Student: The target is FlgN protein from Halobacteroidaceae.

Target sequence: MLKDKLDQENLINEIINIYKQKLLIYKQILKLTKEQQQAIEKKEWQNLKQIIEDKEKKINNIEKLEAQLISYKRQLAQQNNLQLDAKEFKEIIENIYQIMHQINKLEKDNQEQIINQKNKVQKKMQDINAGLNINRAYDGAVNNYEGKFIDNKK

Starting minibinder: MMTPAERRARLAELIRRQRESSRRSRPSGGPAGPLPRNLRRSILLVLLLMYLERRYRRINPGADPDDFSSPPPDPDEDDDEWDELLDEFDAL

Structure prediction before any mutation:
Amino acid sequence: MLKDKLDQENLINEIINIYKQKLLIYKQILKLTKEQQQAIEKKEWQNLKQIIEDKEKKINNIEKLEAQLISYKRQLAQQNNLQLDAKEFKEIIENIYQIMHQINKLEKDNQEQIINQKNKVQKKMQDINAGLNINRAYDGAVNNYEGKFIDNKK
Amino acid sequence: MMTPAERRARLAELIRRQRESSRRSRPSGGPAGPLPRNLRRSILLVLLLMYLERRYRRINPGADPDDFSSPPPDPDEDDDEWDELLDEFDAL
């Protein structure tokens, strides 16, 4: 029936539209990821807070599009092996992969930088707590020696 | 503006998603890998760093007058609850 071919074309068009939306969102994520890298380097904490909030919203949108795509692809598979073979579709997919690759490279560098800063801050705090315990023992010369580094009870 | 409890709950949810995603993820076979998971890991790391910087500023308020860009301290944050989240993240 011609109805089955029309339904199939509508389904393919919906899938292509989802990939177009995905491409746009990944371009926005790439821009935010570049801004994130700069904000980390310059210690711009207010900008960084806004950037990660915006990125989380974009990631949620990607996950919504992925869920819709699974549903549409399942419907298409029930309709006799039609493949998404258009040149425009292949170009969109290639652009998505290129952008995802760029994002992944930047995120690897960002994560290494953040982990290094996290470890440095944790060590600075450990050194302060160790100094406080030494000072407490020194000031309490009339009292018994305390051997703990940190009192975590709250 | 989020309260400290809301920020902690958001962070705990992000950690839960990372743990669940790790059980379902296969080794990366493509150049991009599972990108949403990697992006959420970066967000989680930023949130943990911002917490640690706030805590450091709280316990050492005069340490670096040139670091005026540090996040302001938040006296309502519970360091023990945050330390539990840090341990959970390190176990991922």

The structures are computed rather than measured, as is every verdict on whether binding rises, falls or holds. What does L14M+L52F do to the binder?

Tutor: Predicted binding is unchanged. In the binder's first helix, L14 only grazes target E56, and methionine finds no lasting partner. In its second helix, L52 lies against target K118 and Q122, while phenylalanine keeps only K118. The starting design stays.

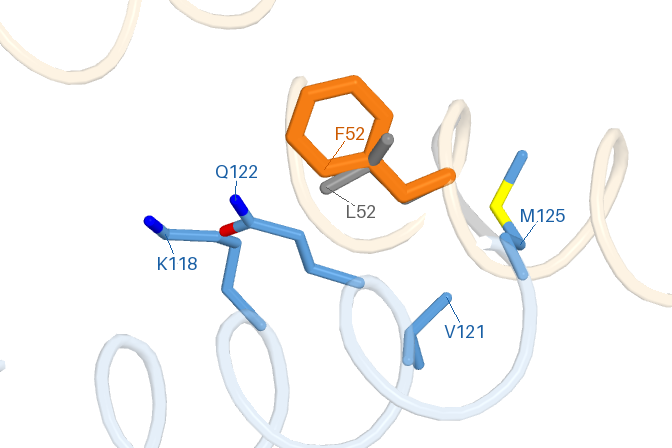
L52F near target K118, V121, Q122 and M125, with the old side chain gray, the new one orange and target residues blue. The close-ups each come from a single predicted structure, whose polar contacts are dashed; the text follows the consensus of the predictions, so the two can differ.

Student: What about I59S+S69D?

Tutor: The modelled interface holds level, and neither is kept. Serine gives up I59's hydrophobic contact with target M125. In a binder loop, S69 hydrogen-bonds with target K43 and W45, whereas aspartate bonds to the W45 backbone and rests against E44.

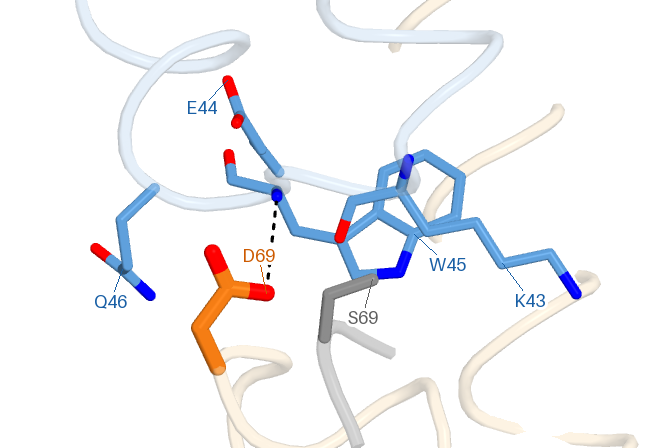
S69D beside target K43, E44 and W45, with the old binder laid onto the new pose.

Student: And P36L+L45V?

Tutor: This mutant is predicted to bind better and becomes the best design so far. Both sites are in the binder's second helix. P36 only brushes the target, while leucine settles against target I62. Valine keeps L45's contacts with target I114 and I115 but loses Q111. Leucine at 36 may help by covering hydrophobic surface and suiting a helix better than proline, though the two substitutions are not separated.

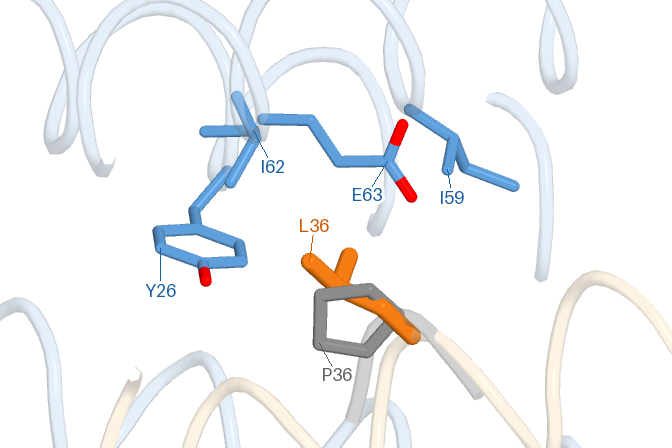
P36L among target Y26, I59, I62 and E63.

Student: What happens with R40V+I43F?

Tutor: Predicted binding stays about the same, so both are dropped. Valine loses R40's salt bridge to target E63, its hydrogen bond to N60 and its contact with I59. Phenylalanine at 43 trades target E56 for K49 and E53 while keeping I52. The gain and loss may cancel.

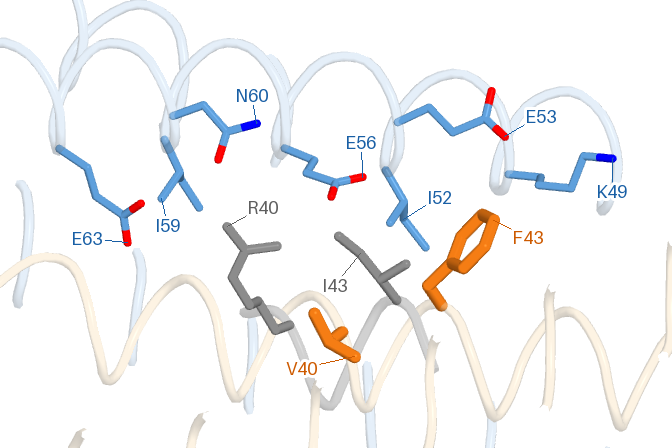
R40V+I43F with target K49, I52, E53, E56, N60 and E63.

Student: How does R10Y+A32W fare?

Tutor: It is predicted to bind worse and is discarded. Tyrosine replaces R10's salt bridge to target E56 with a hydrogen bond. A32 hardly reaches the target, while tryptophan meets its I96, Y97 and M100. The lost charge pair or the added bulk could be responsible.

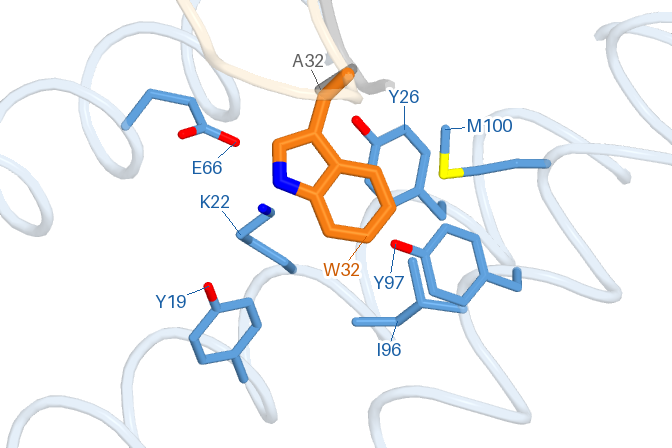
A32W near target I96, Y97 and M100.

Student: What comes of S42Y+L49Q?

Tutor: The modelled interface deteriorates sharply, so neither stays. Tyrosine retains S42's hydrogen bond to target E107 and adds contacts with I52 and Q111. Glutamine keeps L49's contacts with target W45 and Q117 but loses I114 and K118. A polar group may suit that largely hydrophobic patch poorly, or the tyrosine may crowd its site.

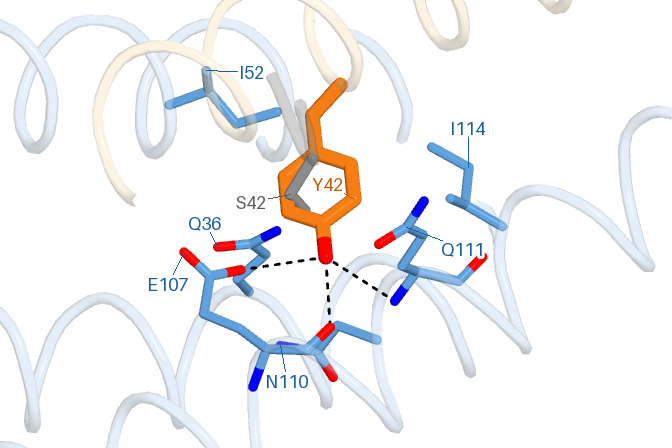
S42Y among target I52, E107, Q111 and I114.

Student: And R10K+V45F?

Tutor: There is no real change in predicted binding, and the pair is left behind. Lysine preserves the salt bridge to target E56. Phenylalanine touches target I114 and I115, as valine does, and adds Q111. Binder position 45 seems to accept hydrophobic side chains of different sizes.

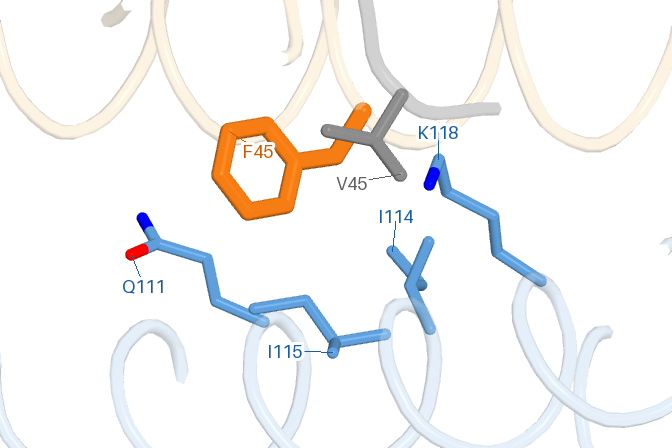
V45F beside target Q111, I114 and I115.

Student: What does I43Y+M50E do?

Tutor: Predicted binding is improved, making this the best design so far, with P36L+L45V retained. I43 touches target I52 and E56, whereas tyrosine lies along K49, I52 and E53 and hydrogen-bonds to E53. M50 merely touches target K49, while glutamate forms a salt bridge with it and also meets W45. Matching these charged neighbours plausibly helps, but the pose shifts too, so neither substitution gets sole credit.

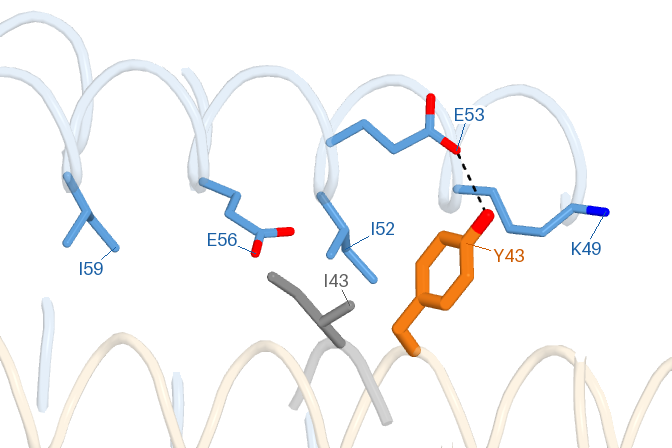
I43Y with target K49, I52, E53 and E56.

Student: How about N38S+S42F?

Tutor: Predicted binding is essentially unchanged, and neither is adopted. Serine at 38 keeps the backbone hydrogen bond to target Q111 and adds bonds to E107 and Q111. Phenylalanine trades S42's bond to Q111 for broad contact, including target I40, L48, I52 and I114. Binder Y43 loses target E53, which may offset those gains.

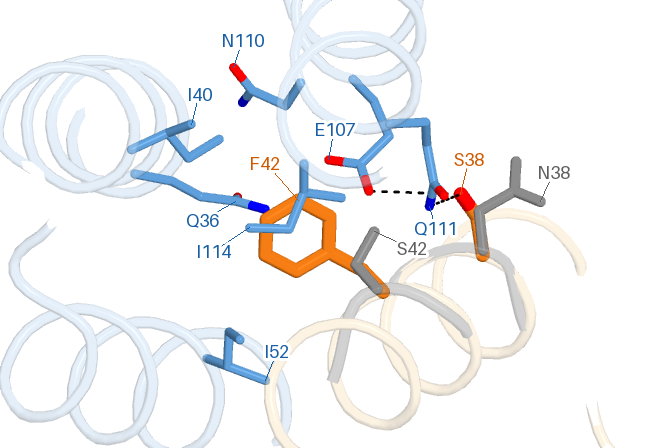
N38S+S42F among target I40, I52, E107, Q111 and I114.

Student: And R40N+S42F?

Tutor: This one is predicted to bind more weakly and is set aside. Phenylalanine occupies much the same site as before. In the current pose, binder R40 forms a salt bridge with target E56, and asparagine has no lasting contact. Since S42F is tolerated alongside N38S, the lost bridge is a reasonable suspect, although R40V with I43F was tolerated in the earlier pose.

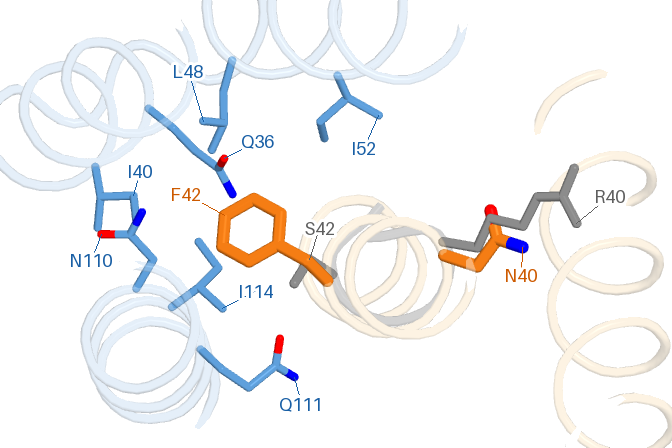
R40N+S42F with target Q36, I40, L48, I52 and I114.

Student: What about N38S+Y51K?

Tutor: Predicted binding is reduced, so the best design so far stands. Serine again adds hydrogen bonds to target E107 and Q111, and neither tyrosine nor lysine at binder position 51 holds a target contact. The contacts do not explain the drop.

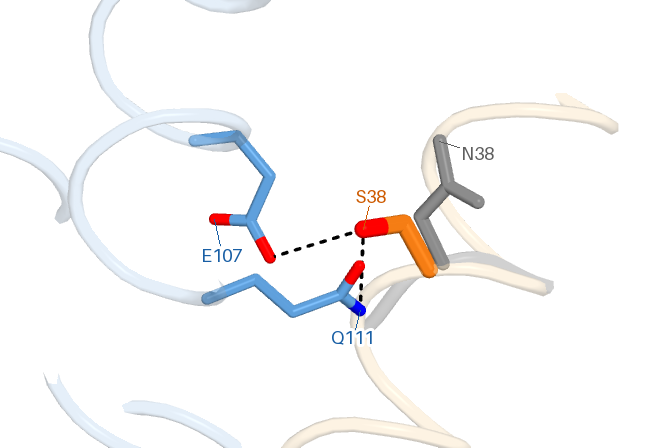
N38S beside target E107 and Q111.

Student: What happens with S22N+V45L?

Tutor: The modelled interface is about as good as before, and neither is kept. Binder position 22 makes no lasting contact either way. V45 now touches target I114, I115 and K118, while leucine meets Q111 and I115. Restoring leucine at little cost hints that P36L mattered more in the earlier pair.

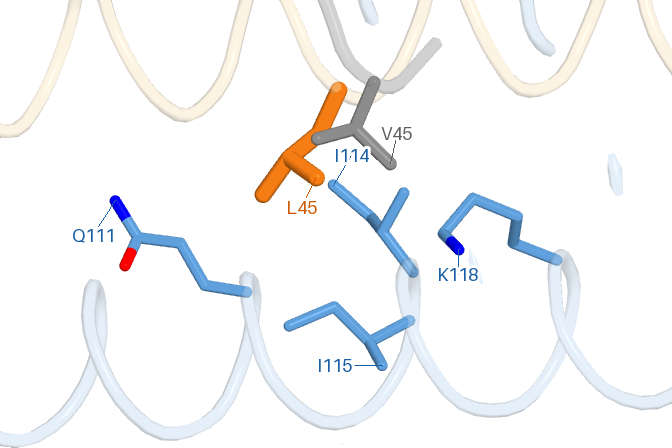
V45L near target Q111, I114, I115 and K118.

Student: And P31H+N60L?

Tutor: It is predicted to bind far worse and is dropped. Both sites are in binder loops. Histidine keeps P31's contact with target M100 and adds Y97, while leucine only skims target I128, which N60 rests against. Binder S69 also loses its hydrogen bonds to the backbone of target K43 and W45. Proline and asparagine often shape turns, so the loops may be disturbed.

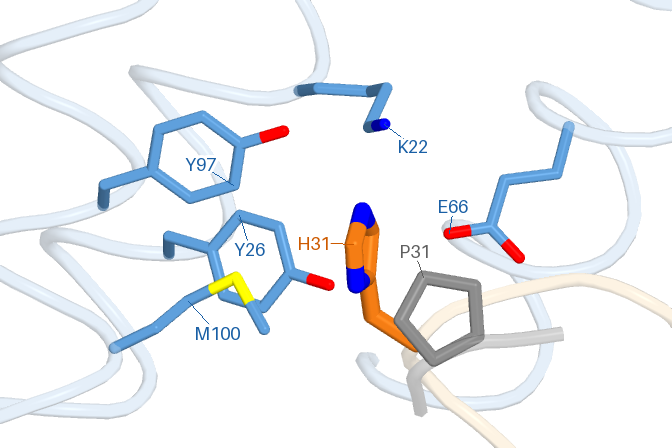
P31H near target Y26, Y97 and M100.

Student: How does I59M+L86I do?

Tutor: Predicted binding holds steady, and neither carries forward. Methionine covers target M125 and I128 just as isoleucine does. In the binder's third helix, L86 only grazes target Q122, and isoleucine has no lasting contact. Both swaps preserve hydrophobic character.

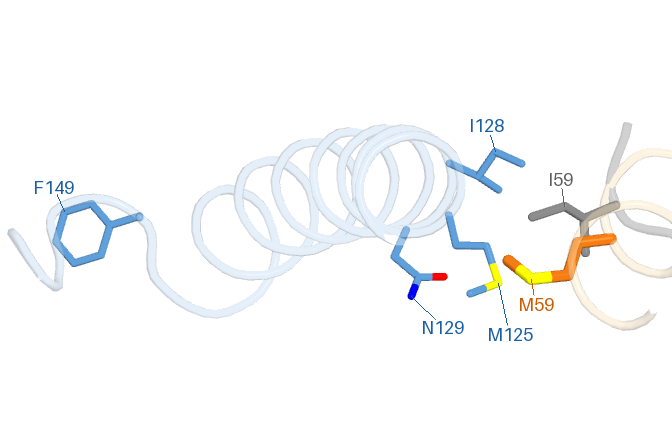
I59M beside target M125 and I128.

Student: What about L36K+R40Q?

Tutor: The modelled interface deteriorates, so both are discarded. L36 lies against target E56 and I59. Lysine keeps I59 and gains a hydrogen bond to N60 and a salt bridge to E63. Glutamine turns R40's salt bridge with target E56 into a hydrogen bond. The new polar contacts apparently cannot make up for losing the leucine, the arginine or both.

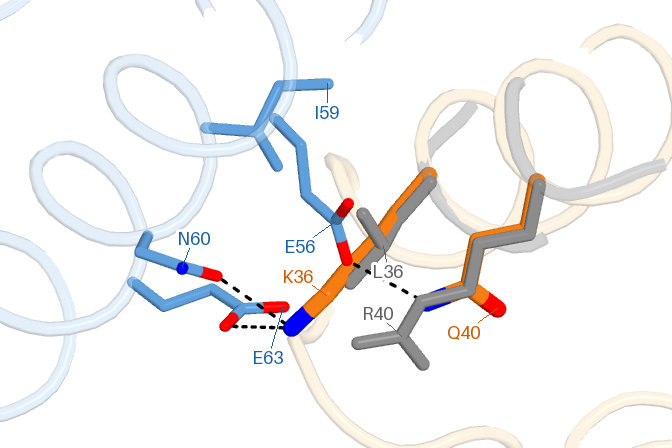
L36K+R40Q with target E56, I59, N60 and E63.

Student: And V46Y+R58K?

Tutor: This mutant is predicted to bind much more weakly and is not kept. V46 nestles against target L48, K49 and I114, while tyrosine exchanges I114 for I52. The pose shifts, and binder L35, L36 and L39 each lose a contact. Position 58 has no lasting partner either way, so the likelier cause is a ring too large for valine's space.

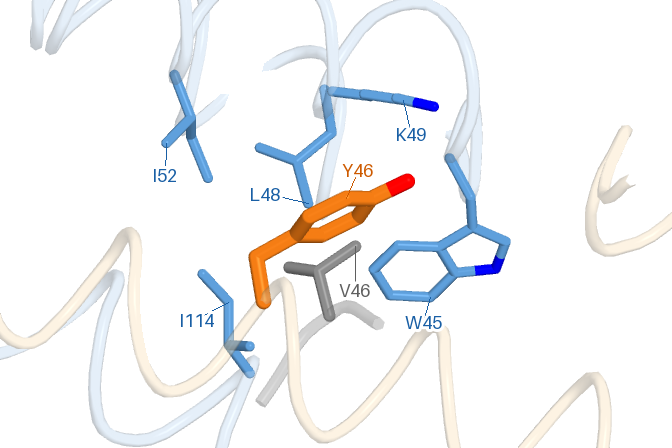
V46Y among target L48, K49, I52 and I114.

Student: What does Y56H+I59M do?

Tutor: Predicted binding is reduced, and the pair is dropped. Y56 lies across target K124, M125 and I128, and histidine holds none of them. Methionine at 59 keeps only target I128, and the pose shifts. Because I59M is tolerated alongside L86I, the smaller, more polar ring at 56 is the probable cause.

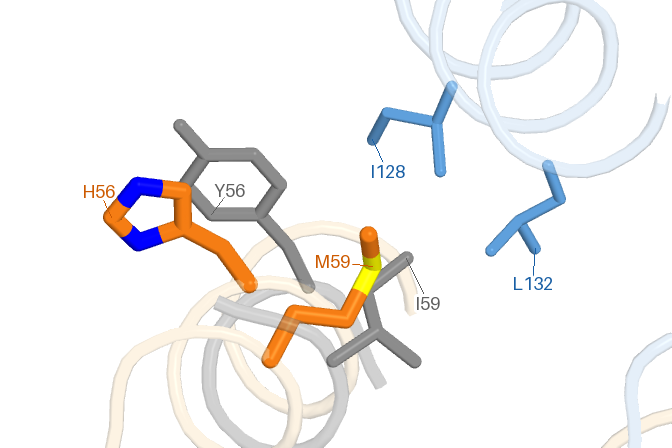
Y56H+I59M near target I128 and L132, with the old binder laid onto the new pose.

Student: Which design is best overall?

Tutor: The one carrying P36L+L45V+I43Y+M50E. It is predicted to bind far more tightly than the starting design, with a confidently modelled interface.

Final sequence: MMTPAERRARLAELIRRQRESSRRSRPSGGPAGPLLRNLRRSYLVVLLLEYLERRYRRINPGADPDDFSSPPPDPDEDDDEWDELLDEFDAL

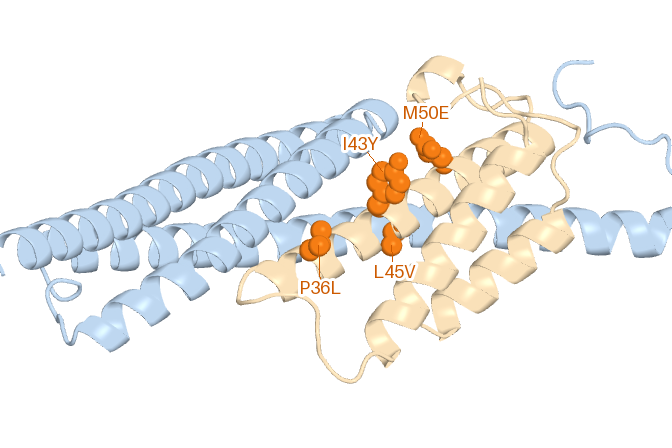
The final complex, with the target pale blue, the binder pale orange and side chains that differ from the start as orange spheres.

Student: So what does this target want from a binder?

Tutor: The predictions favor a long helix with a mostly hydrophobic face. Binder L35, L36 and L39 cover the region around target I52, I59 and I103. A compact V46 fits against target L48 and I114, with L49 beside target W45. Farther along, binder L52 and Y56 cover the stretch from target K118 to I128. Binder positions 45 and 59 tolerate some variety.

Around that face, the predictions favor matched polar partners: binder R40 for target E56, Y43 for target E53 and E50 for target K49.

They disfavor a bulky ring at binder position 46, histidine at 56 and, in the final pose, removing the charge at 40. S42Y+L49Q and the loop pair P31H+N60L are also best avoided. All these substitutions come in pairs, so blame on any one is an inference. Extra contacts alone, as with S42F or N38S, do not ensure better predicted binding.